# Reading an Interface, Mutant by Mutant: A Minibinder on a Methyltransferase

The target is a type 11 methyltransferase from Methanomicrobiaceae, possibly a single domain of it. The binder is a minibinder of 65 residues.

Target sequence: MPQGEHRSPAEKAESMARVSRGLFAPAYPAIAGRIKEFCGISEGICIDAGAGSGMLGISLAKITGLEVVLMDLLPENRKYAEENTRQEKLDDRCRFVQGDITDMPFEDEYADLVISRGSIFFWDDLKSAFTEILRVLKPGGKTFIGGGFGDAETRDYICGEMAKEDPEWGKDNEDGKKKTVDNRIRILMALEEAEIFYKCISDDSGFWIVLEKQRSLR

Starting binder sequence: MKYLGPNHPLVIELRELYKELKEKSKRFKSFADELYYFLKSDLTEEQVKILISFAKKKIKKIESQ

Predicted structure:
Amino acid sequence: MPQGEHRSPAEKAESMARVSRGLFAPAYPAIAGRIKEFCGISEGICIDAGAGSGMLGISLAKITGLEVVLMDLLPENRKYAEENTRQEKLDDRCRFVQGDITDMPFEDEYADLVISRGSIFFWDDLKSAFTEILRVLKPGGKTFIGGGFGDAETRDYICGEMAKEDPEWGKDNEDGKKKTVDNRIRILMALEEAEIFYKCISDDSGFWIVLEKQRSLR
Amino acid sequence: MKYLGPNHPLVIELRELYKELKEKSKRFKSFADELYYFLKSDLTEEQVKILISFAKKKIKKIESQ
């Protein structure tokens, strides 16, 4: 298995697009179903933060009336996100936007929903990211941000298939186990120190942070 | 890398702090629920010490109000 340690942004985007359409493909509809069920938001605007090739946001658009902004820091993801959107005939409800989670190119109270899978673990400035997410959310808007595979069956299938192709992929060795817990501690500490009200989901679907922006009381 | 067992004194201390937080405050229910999740995980000494330190800070904040 040839692995270049110095992948260009274009190579990273291509690799992730391939993985997302391959063995990871079942995760996105499973997670999207969970998001729809838990958040109860089926209309309005959703931002998929760290969308990559857009599979999660597109999967959610397929089962809702949401308009979805596929936002990612890497502009090289645009072509894959647009290809996937086009293939699903959703190019009138999904669009790609290059953006940084700590300074998103949207006005205050723009979105009803912010979703993200797999990106939060790479966000260096979590306080700025959560503050920016709360800024762009409308009152009553929610998040579903974290990592996972949607359910235990999907996780077991994907992990099993990936282990066949790369025996080192997905192994819970000592470094991987520690890193997973460290990441969760880091996220929770940032939320608690910023005094942000949140809920967590920690179950077979994954680990998900659910923020809800308070409605104005009158 | 060495994980602590469920009867290690630090793990016992963290479990007691979890119970105290769960009992004392609806405000910190989400954090307490995640402490429960952590207690079911394999934890290093360093991780347990961090969680203990943070849980103590939250309890102290509650008691000072």
């Amino acid at each position: 298995m040839p692995q270049g340690e110095h992948r260009s942004p274009a190579e990273k985007a291509e690799s992730m697009a391939r993985v997302s359409r391959g063995l990871f493909a079942p995760a996105y509809p499973a997670i999207a179903g969970r998001i729809k069920e838990f958040c109860g938001i089926s209309e309005g605007i959703c931002i998929d933060a760290g969308a990559g090739s857009g599979m999660l946001g597109i999967s959610l658009a397929k089962i809702t009336g949401l308009e979805v902004v596929l936002m990612d820091l890497l502009p090289e993801n645009r072509k894959y996100a647009e290809e996937n959107t086009r293939q699903e005939k959703l190019d009138d409800r999904c669009r790609f936007v290059q953006g940084d989670i700590t300074d998103m190119p949207f006005e205050d109270e723009y979105a009803d929903l912010v979703i993200s899978r797999g990106s939060i673990f790479f966000w260096d400035d979590l306080k700025s990211a959560f503050t920016e997410i709360l800024r762009v959310l409308k009152p009553g808007g929610k998040t579903f941000i974290g990592g996972g595979f949607g359910d235990a069956e999907t996780r077991d299938y994907i992990c099993g298939e990936m282990a066949k192709e790369d025996p080192e992929w997905g192994k819970d060795n000592e470094d991987g186990k520690k890193k997973t817990v460290d990441n969760r501690i880091r996220i929770l500490m940032a939320l608690e120190e910023a005094e942000i009200f949140y809920k967590c989901i920690s179950d077979d679907s994954g680990f998900w942070i659910v923020l809800e922006k308070q409605r104005s009381l009158r | 890398m060495k994980y602590l067992g469920p009867n290690h004194p630090l793990v016992i201390e963290l479990r007691e702090l979890y119970k105290e937080l769960k009992e004392k405050s609806k405000r910190f229910k989400s954090f307490a629920d995640e402490l429960y999740y952590f207690l079911k995980s394999d934890l290093t000494e360093e991780q347990v010490k961090i969680l203990i330190s943070f849980a103590k800070k939250k309890i102290k904040k509650i008691e000072s109000q």

The starting design lays its N-terminal loop, helix 2 and helix 3 against the target. At one edge, the binder's Met1, Tyr3, Asp42 and Thr44 meet target residues Glu174, Asp175, Lys177 and Lys178. In the middle, the binder's Phe38, Gln47 and Leu51 cover target Val181, Ile185 and Leu188. At the far edge, the binder's Phe31, Phe54, Lys58 and Lys61 face target Met189, Glu192, Glu193 and Glu195. Alongside, binder Ser30, Glu34 and Tyr37 reach target Arg184, Tyr198, Cys200 and Ser202.

Both the structures and the outcomes below are computed, scored at the modelled interface, and none is a laboratory measurement. Each mutant is compared with the parent, the best design so far.

## 1. F54H + K58D

Is predicted binding to the target enhanced by the F54H + K58D mutant, which changes two helix 3 residues?

No, it is predicted to be greatly diminished, and the parent stays. In the parent, Phe54 packs against target Met189, Glu192 and Glu193, while Lys58 forms a salt bridge with Glu192. His54 keeps only Met189 and Glu192, and Asp58 places a negative charge near the negative Glu192. That repulsion probably contributes, though the two mutations are not separated.

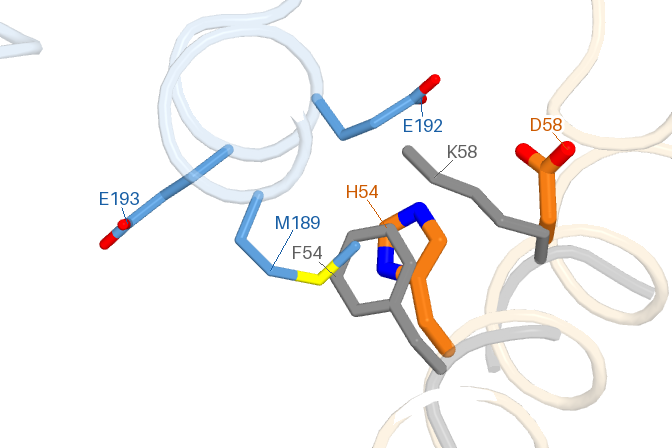
Close-up of F54H and K58D near target Met189, Glu192 and Glu193, with the old side chains gray, the new ones orange and the target blue. Dashes in these pictures mark polar contacts in a single prediction; the description keeps to bonds found in a majority of the models.

## 2. F38N + E46D

Suppose we must decide whether to order the F38N + E46D mutant, altered on helices 2 and 3. Is it expected to bind better or worse than the parent?

Worse; predicted binding drops, and the parent is kept. Phe38 packs on target Val181, Arg184, Ile185 and Leu188, whereas Asn38 only grazes Arg184 and Ser202. Asp46 gains a salt bridge with target Lys178 but also sits near the like-charged Asp182. A likely reason for the drop is that a small polar side chain cannot replace Phe38's apolar cover.

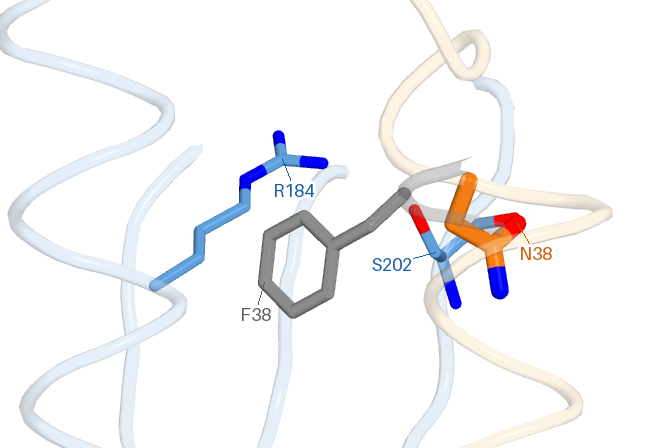
Close-up of F38N near target Arg184 and Ser202, with the old binder laid onto the new pose.

## 3. Y3F + F38L

How should we classify the Y3F + F38L mutant, with one mutation in the N-terminal loop and one on helix 2: affinity-enhancing, affinity-reducing or neutral?

Affinity-enhancing, by prediction, so both mutations carry forward into a new parent. Tyr3 hydrogen-bonds to the backbone of target Glu174; Phe3 gives that up and packs on Glu174 and Lys177. Leu38 keeps only Arg184 of Phe38's four packing partners, while the binder's Leu43 newly packs on Val181. Both new side chains remain apolar, which may suit their surroundings, but the contacts do not show which mutation helps.

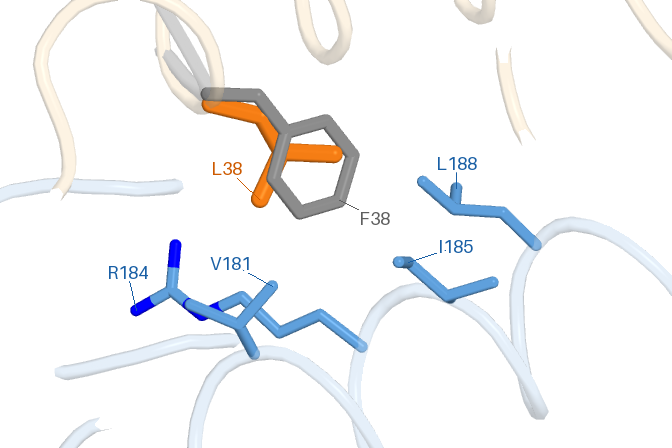
Close-up of F38L near target Val181, Arg184, Ile185 and Leu188.

## 4. F28K + D42F

Does the F28K + D42F mutant, altered in two loop positions, represent a predicted improvement in binding?

No, a regression, so the parent is unchanged. Phe28 has only a marginal contact with target Glu192, and Lys28 packs on Phe197 instead. Asp42 forms a salt bridge with target Lys177; Phe42 still packs on that lysine but cannot pair with its charge. Losing this opposite-charge pairing is a plausible cause, although the binder's Arg27 also loses its salt bridge with Glu195.

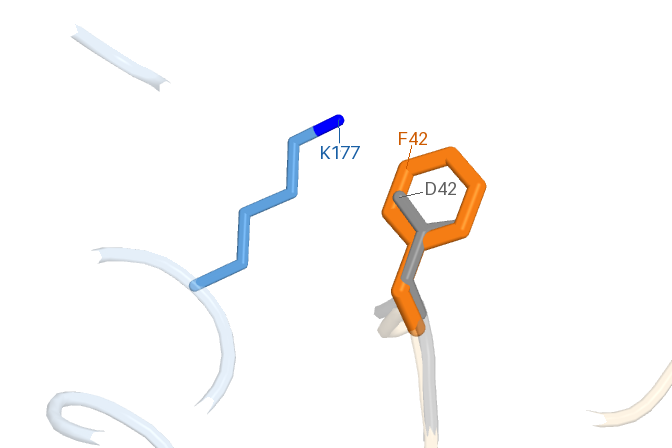
Close-up of D42F near target Lys177.

## 5. F3Y + K58R

Does the F3Y + K58R mutant outperform the parent in predicted binding? It restores tyrosine at position 3 and swaps one positive residue for another on helix 3.

No, it underperforms by a wide margin, and the parent stands. Tyr3 hydrogen-bonds to target Glu174 and its backbone but no longer packs on Lys177. Arg58 keeps the salt bridge with Glu192 while losing Lys58's packing and backbone hydrogen bond there. Matching charge alone is apparently not enough at position 58. Contacts made by the binder's Arg27, Leu43 and Ile50 also disappear, so the blame cannot be assigned to one mutation.

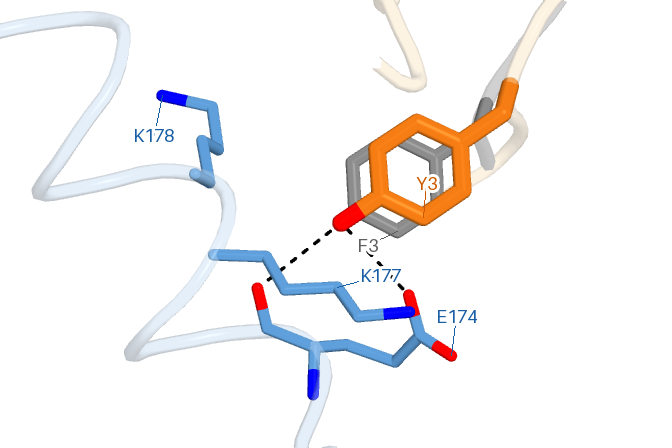
Close-up of F3Y near target Glu174, Lys177 and Lys178.

## 6. F3H + Y37H

Is predicted binding enhanced by the F3H + Y37H mutant, which places histidine in the N-terminal loop and on helix 2?

No, it is strongly diminished, and the parent remains. Phe3 packs on target Glu174 and Lys177, but His3 has only a faint contact with Glu174. Tyr37 packs on Arg184 and Ser202, and His37 retains just a trace of the Ser202 contact. Histidine is smaller and more polar than either aromatic it replaces, which probably explains the thinner packing. A new salt bridge from the binder's Glu46 to Lys178 does not make up for it.

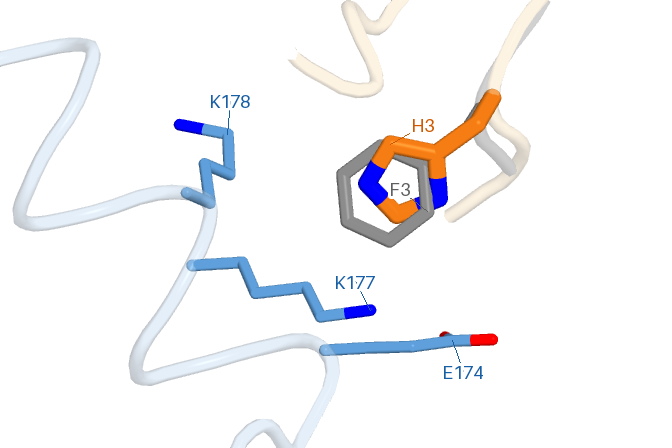
Close-up of F3H near target Glu174, Lys177 and Lys178.

## 7. E34D + L43F

Would you order the E34D + L43F mutant, which shortens an acidic side chain on helix 2 and enlarges an apolar one in the following loop? Is it expected to bind better or worse than the parent?

Much worse, by prediction, so the parent is retained. In this parent, Glu34 forms a salt bridge with target Arg184, packs on Leu188 and hydrogen-bonds to Ser202. Asp34 has none of these and hydrogen-bonds to Tyr198 instead. Phe43 still packs on Val181, as Leu43 does. Asp carries the same charge as Glu but is shorter, so reach is the likelier problem at position 34.

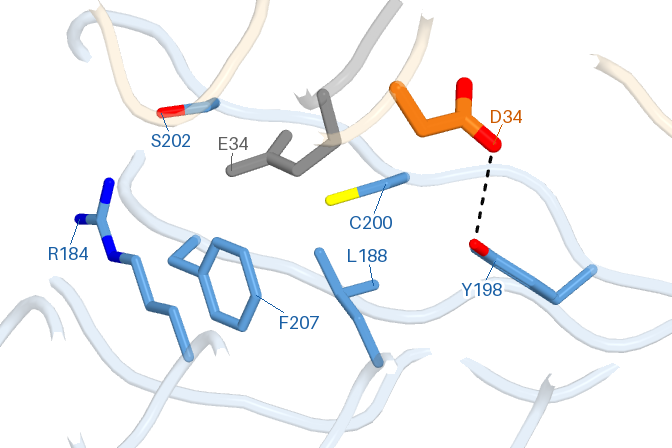
Close-up of E34D near target Arg184, Leu188, Tyr198, Cys200, Ser202 and Phe207.

## 8. E34A + L51H

Classify the E34A + L51H mutant, altered on helices 2 and 3, as affinity-enhancing, affinity-reducing or neutral.

Strongly affinity-reducing, by prediction; the parent does not change. The model finds no reliable placement for this mutant, so its new contacts cannot be read. What is at stake is clear from the parent: Glu34 touches target Arg184, Leu188 and Ser202, and Leu51 packs on Ile185. Alanine is too small to replace Glu34's contacts, and histidine brings polarity to an apolar spot; either could contribute.

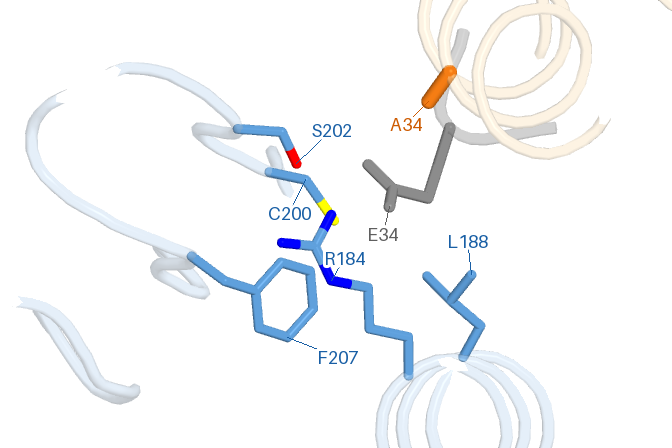
Close-up of E34A near target Arg184, Leu188, Cys200, Ser202 and Phe207, with the mutant laid onto the earlier design's pose.

## 9. I50R + F54M

Does the I50R + F54M mutant, with both mutations on helix 3, represent a predicted improvement?

No, a large regression, and the parent is kept. Ile50 packs on target Met189, while Arg50 shifts to Ile185. Phe54 packs on Met189, Glu192 and Glu193; Met54 holds Met189 and adds Leu188 but leaves both glutamates. Methionine is apolar but not aromatic, so the loss may reflect a need for phenylalanine's broad, flat face. The I50R mutation could be equally responsible.

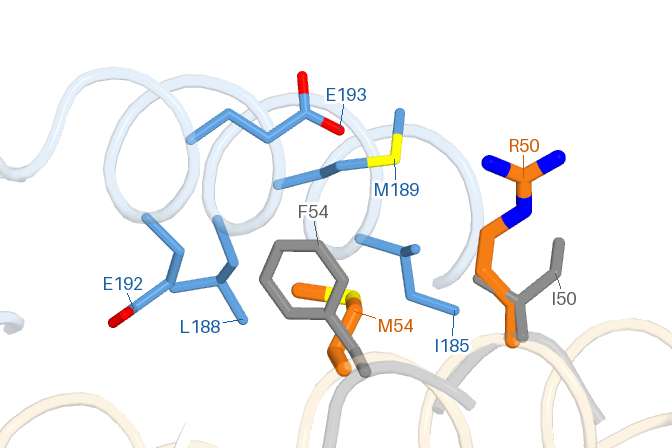
Close-up of I50R and F54M near target Ile185, Leu188, Met189, Glu192 and Glu193.

## 10. L51W + K58Y

Does the L51W + K58Y mutant, which puts two aromatics on helix 3, outperform the parent in predicted binding?

No, it underperforms badly, leaving the parent in place. No trustworthy pose emerges, so there are no new contacts to interpret. In the parent, Leu51 packs on target Ile185, and Lys58 packs on Glu192, bonds to its backbone and forms a salt bridge with it. Tyrosine has no positive charge to offer Glu192, and tryptophan is much bulkier than leucine; both are reasonable suspects.

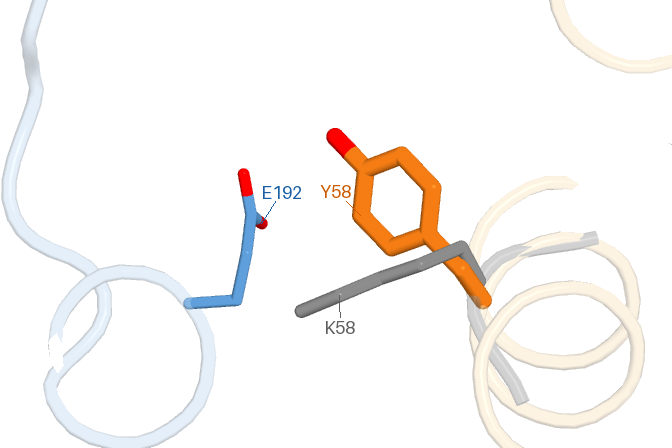
Close-up of K58Y near target Glu192, with the mutant laid onto the earlier design's pose.

## 11. M1P + E34Q

Is predicted binding enhanced by the M1P + E34Q mutant, which changes the first residue and a central helix 2 position?

Yes, enhanced, and both mutations join the parent. Pro1 packs on target Glu174, Asp175 and Lys178, just as Met1 does. Gln34 gives up Glu34's salt bridge with Arg184 and hydrogen bond to Ser202, but still packs on Leu188 and adds Cys200. Glutamine is as long as glutamate without its charge, so length may matter more here than charge. The gain still belongs to the pair, not to either mutation alone.

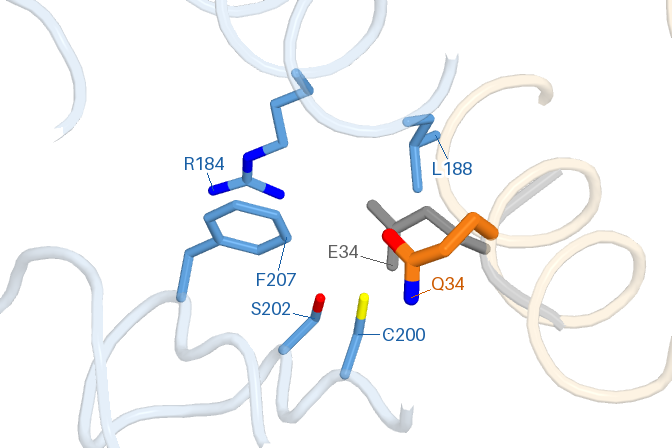
Close-up of E34Q near target Arg184, Leu188, Cys200, Ser202 and Phe207.

## 12. S30L + K61F

If the choice is whether to order the S30L + K61F mutant, altered at the start of helix 2 and late in helix 3, is it expected to bind better or worse than the parent?

Worse; predicted binding drops, and the parent stays. Ser30 hydrogen-bonds to the backbone of target Tyr198 and packs on that residue, whereas Leu30 hardly meets it. Lys61 forms a salt bridge with Glu195, and Phe61 finds no stable partner. Both mutations replace a polar or charged side chain with one that cannot make the same bond, which likely explains the loss.

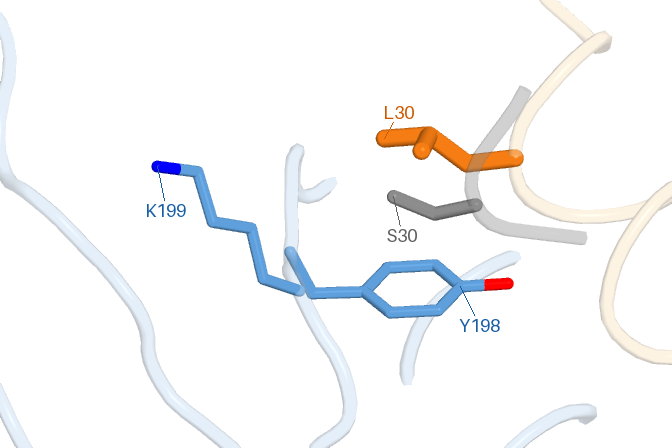
Close-up of S30L near target Tyr198 and Lys199.

## 13. F28Y + Y37K

Classify the F28Y + Y37K mutant, altered in the loop before helix 2 and on helix 2 itself, as affinity-enhancing, affinity-reducing or neutral.

Neutral, by prediction, so the parent is not replaced. Tyr28 touches target Glu192 as lightly as Phe28 does. Tyr37 hydrogen-bonds to Arg184 and packs on Ser202; Lys37 keeps the packing and hydrogen-bonds to the backbone of Ser202 instead. One polar contact replaces another, which fits an even result.

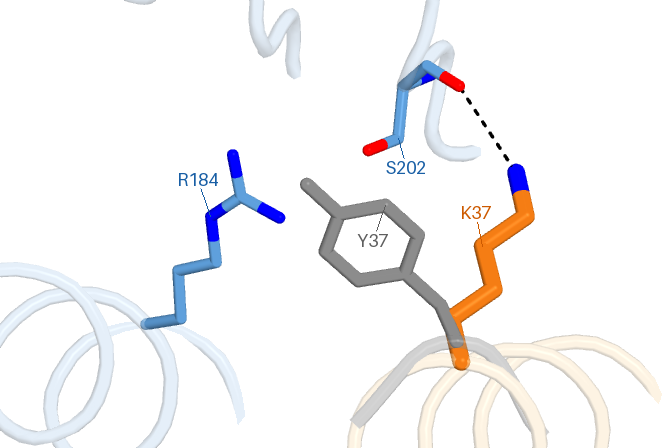
Close-up of Y37K near target Arg184 and Ser202.

## 14. F31T + Q47I

Does the F31T + Q47I mutant, altered on helices 2 and 3, represent a predicted improvement?

No, a severe regression, and the parent holds. The modelled complex has no dependable pose, so only the parent's contacts can be discussed. There, Phe31 packs on target Glu192, while Gln47 hydrogen-bonds to Asp182 and the backbone of Lys178 and packs on Val181 and Ile185. Isoleucine's side chain cannot hydrogen-bond, a probable handicap, and threonine is a smaller surface than phenylalanine.

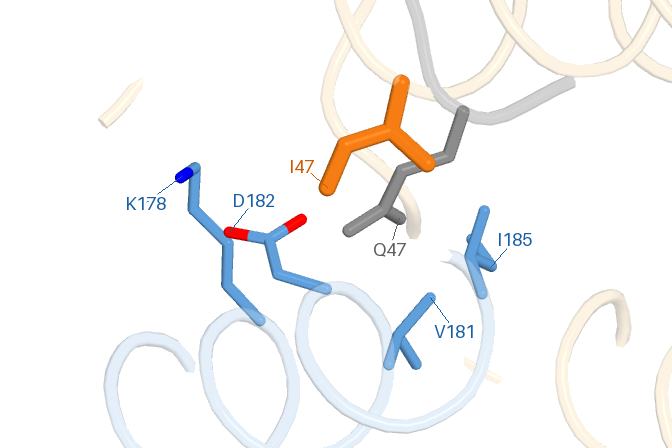
Close-up of Q47I near target Lys178, Val181, Asp182 and Ile185.

## 15. Q47M + F54R

Does the Q47M + F54R mutant, with both mutations on helix 3, outperform the parent in predicted binding?

No, it falls far short, and the parent is retained. Met47 packs on target Ile185 but loses Gln47's hydrogen bonds and its contact with Val181. Arg54 packs on Glu192 and abandons Met189 and Glu193. Even an arginine beside acidic residues does not compensate, perhaps because apolar Met189 is left uncovered. Pro1 also loses all its packing, while Ser30 gains contacts with Lys199 and Cys200.

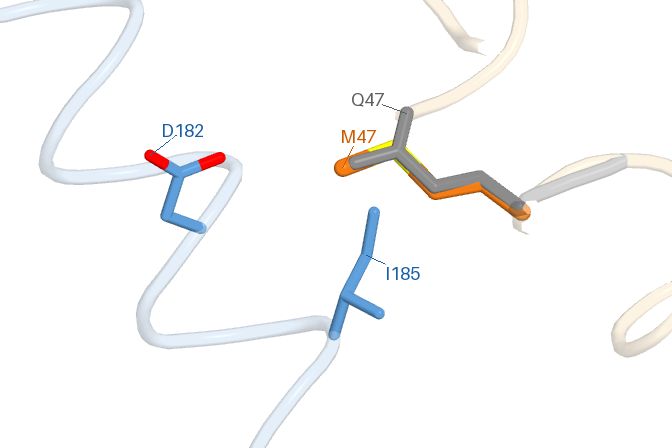
Close-up of Q47M near target Asp182 and Ile185, with the old binder laid onto the new pose.

## 16. F3Y + F31V

Is predicted binding enhanced by the F3Y + F31V mutant, altered in the N-terminal loop and on helix 2?

No, diminished, so the parent remains. Tyr3 hydrogen-bonds to the backbone of target Glu174 but loses Phe3's packing on Glu174 and Lys178. Val31 still packs on Glu192, though it is smaller than Phe31. Less packing surface is a fair inference for the drop, but the two mutations cannot be told apart.

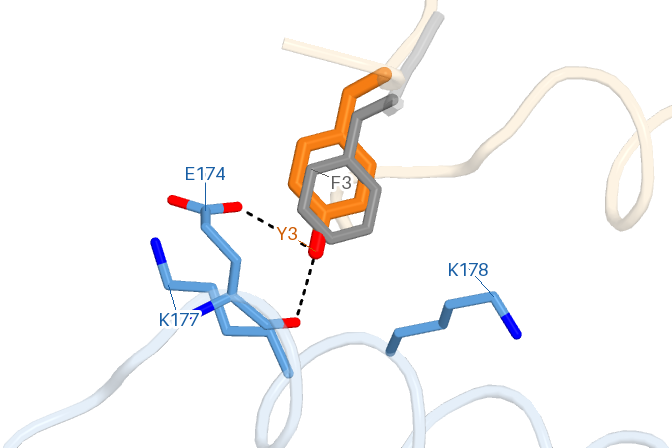
Close-up of F3Y near target Glu174, Lys177 and Lys178.

## 17. L38Q + L51M

Would the L38Q + L51M mutant, altered on helices 2 and 3, be worth ordering? Is it expected to bind better or worse than the parent?

Far worse, by prediction, and the parent is unchanged. Leu38 lightly touches target Val181, Arg184, Ile185 and Leu188; Gln38 reaches only the first two. Met51 packs on Ile185 just as Leu51 does. Polarity at position 38 may hurt, but these modest contact changes do not fully explain so large a fall.

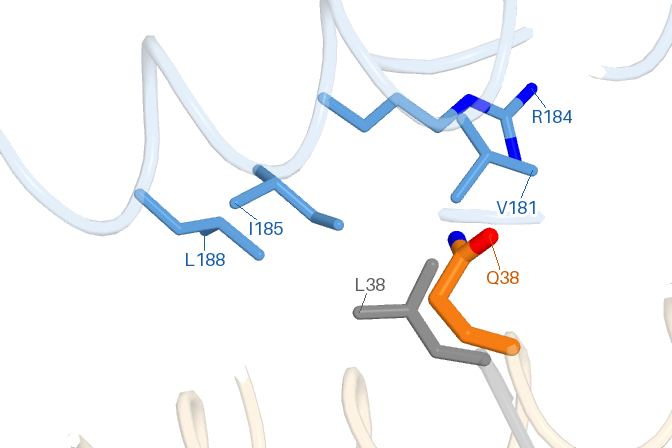
Close-up of L38Q near target Val181, Arg184, Ile185 and Leu188.

## The best design and what the target wants

The best design is the parent from mutant 11. It carries M1P, Y3F, E34Q and F38L, and is predicted to bind better than the starting design.

Final binder sequence: PKFLGPNHPLVIELRELYKELKEKSKRFKSFADQLYYLLKSDLTEEQVKILISFAKKKIKKIESQ

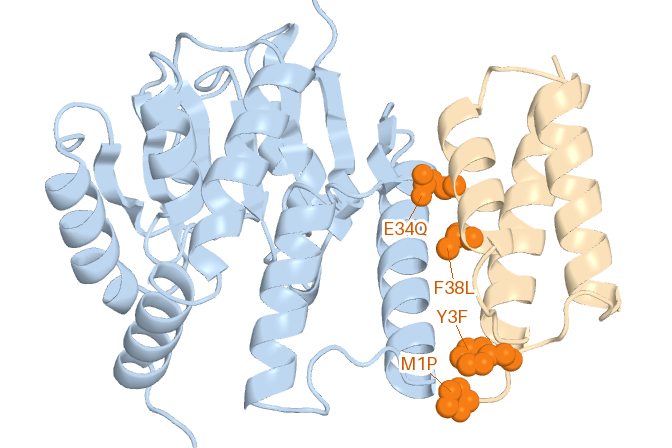
The whole final complex, with the target pale blue, the binder pale orange and the side chains that differ from the start shown as orange spheres.

The predictions favor a binder that matches three kinds of surface. Against the target's apolar stretch of Val181, Ile185, Leu188 and Met189, they favor leucine at positions 38 and 51 and phenylalanine at 54. Every other residue tried at 51 and 54 comes with a large predicted loss, and the polar residues tried at 38 also lose.

Against the acidic patch around Glu192 and Glu195, they favor lysine at 58 and 61. A negative charge at 58 is best avoided, and even arginine there accompanies a large loss. Phe31 also packs on Glu192, and both smaller replacements coincide with losses. At the other edge, Asp42 suits Lys177, and Phe3 does better than tyrosine or histidine in every mutant that compares them.

Between these areas, certain polar side chains earn their place: Gln47 toward Lys178 and Asp182, Ser30 toward Tyr198, and a side chain as long as glutamine at 34. Position 37 is more tolerant, since lysine roughly matches tyrosine there, although histidine appears in a much weaker mutant.

Most of these lessons come from paired mutations, so they are leads to test one at a time, not settled rules.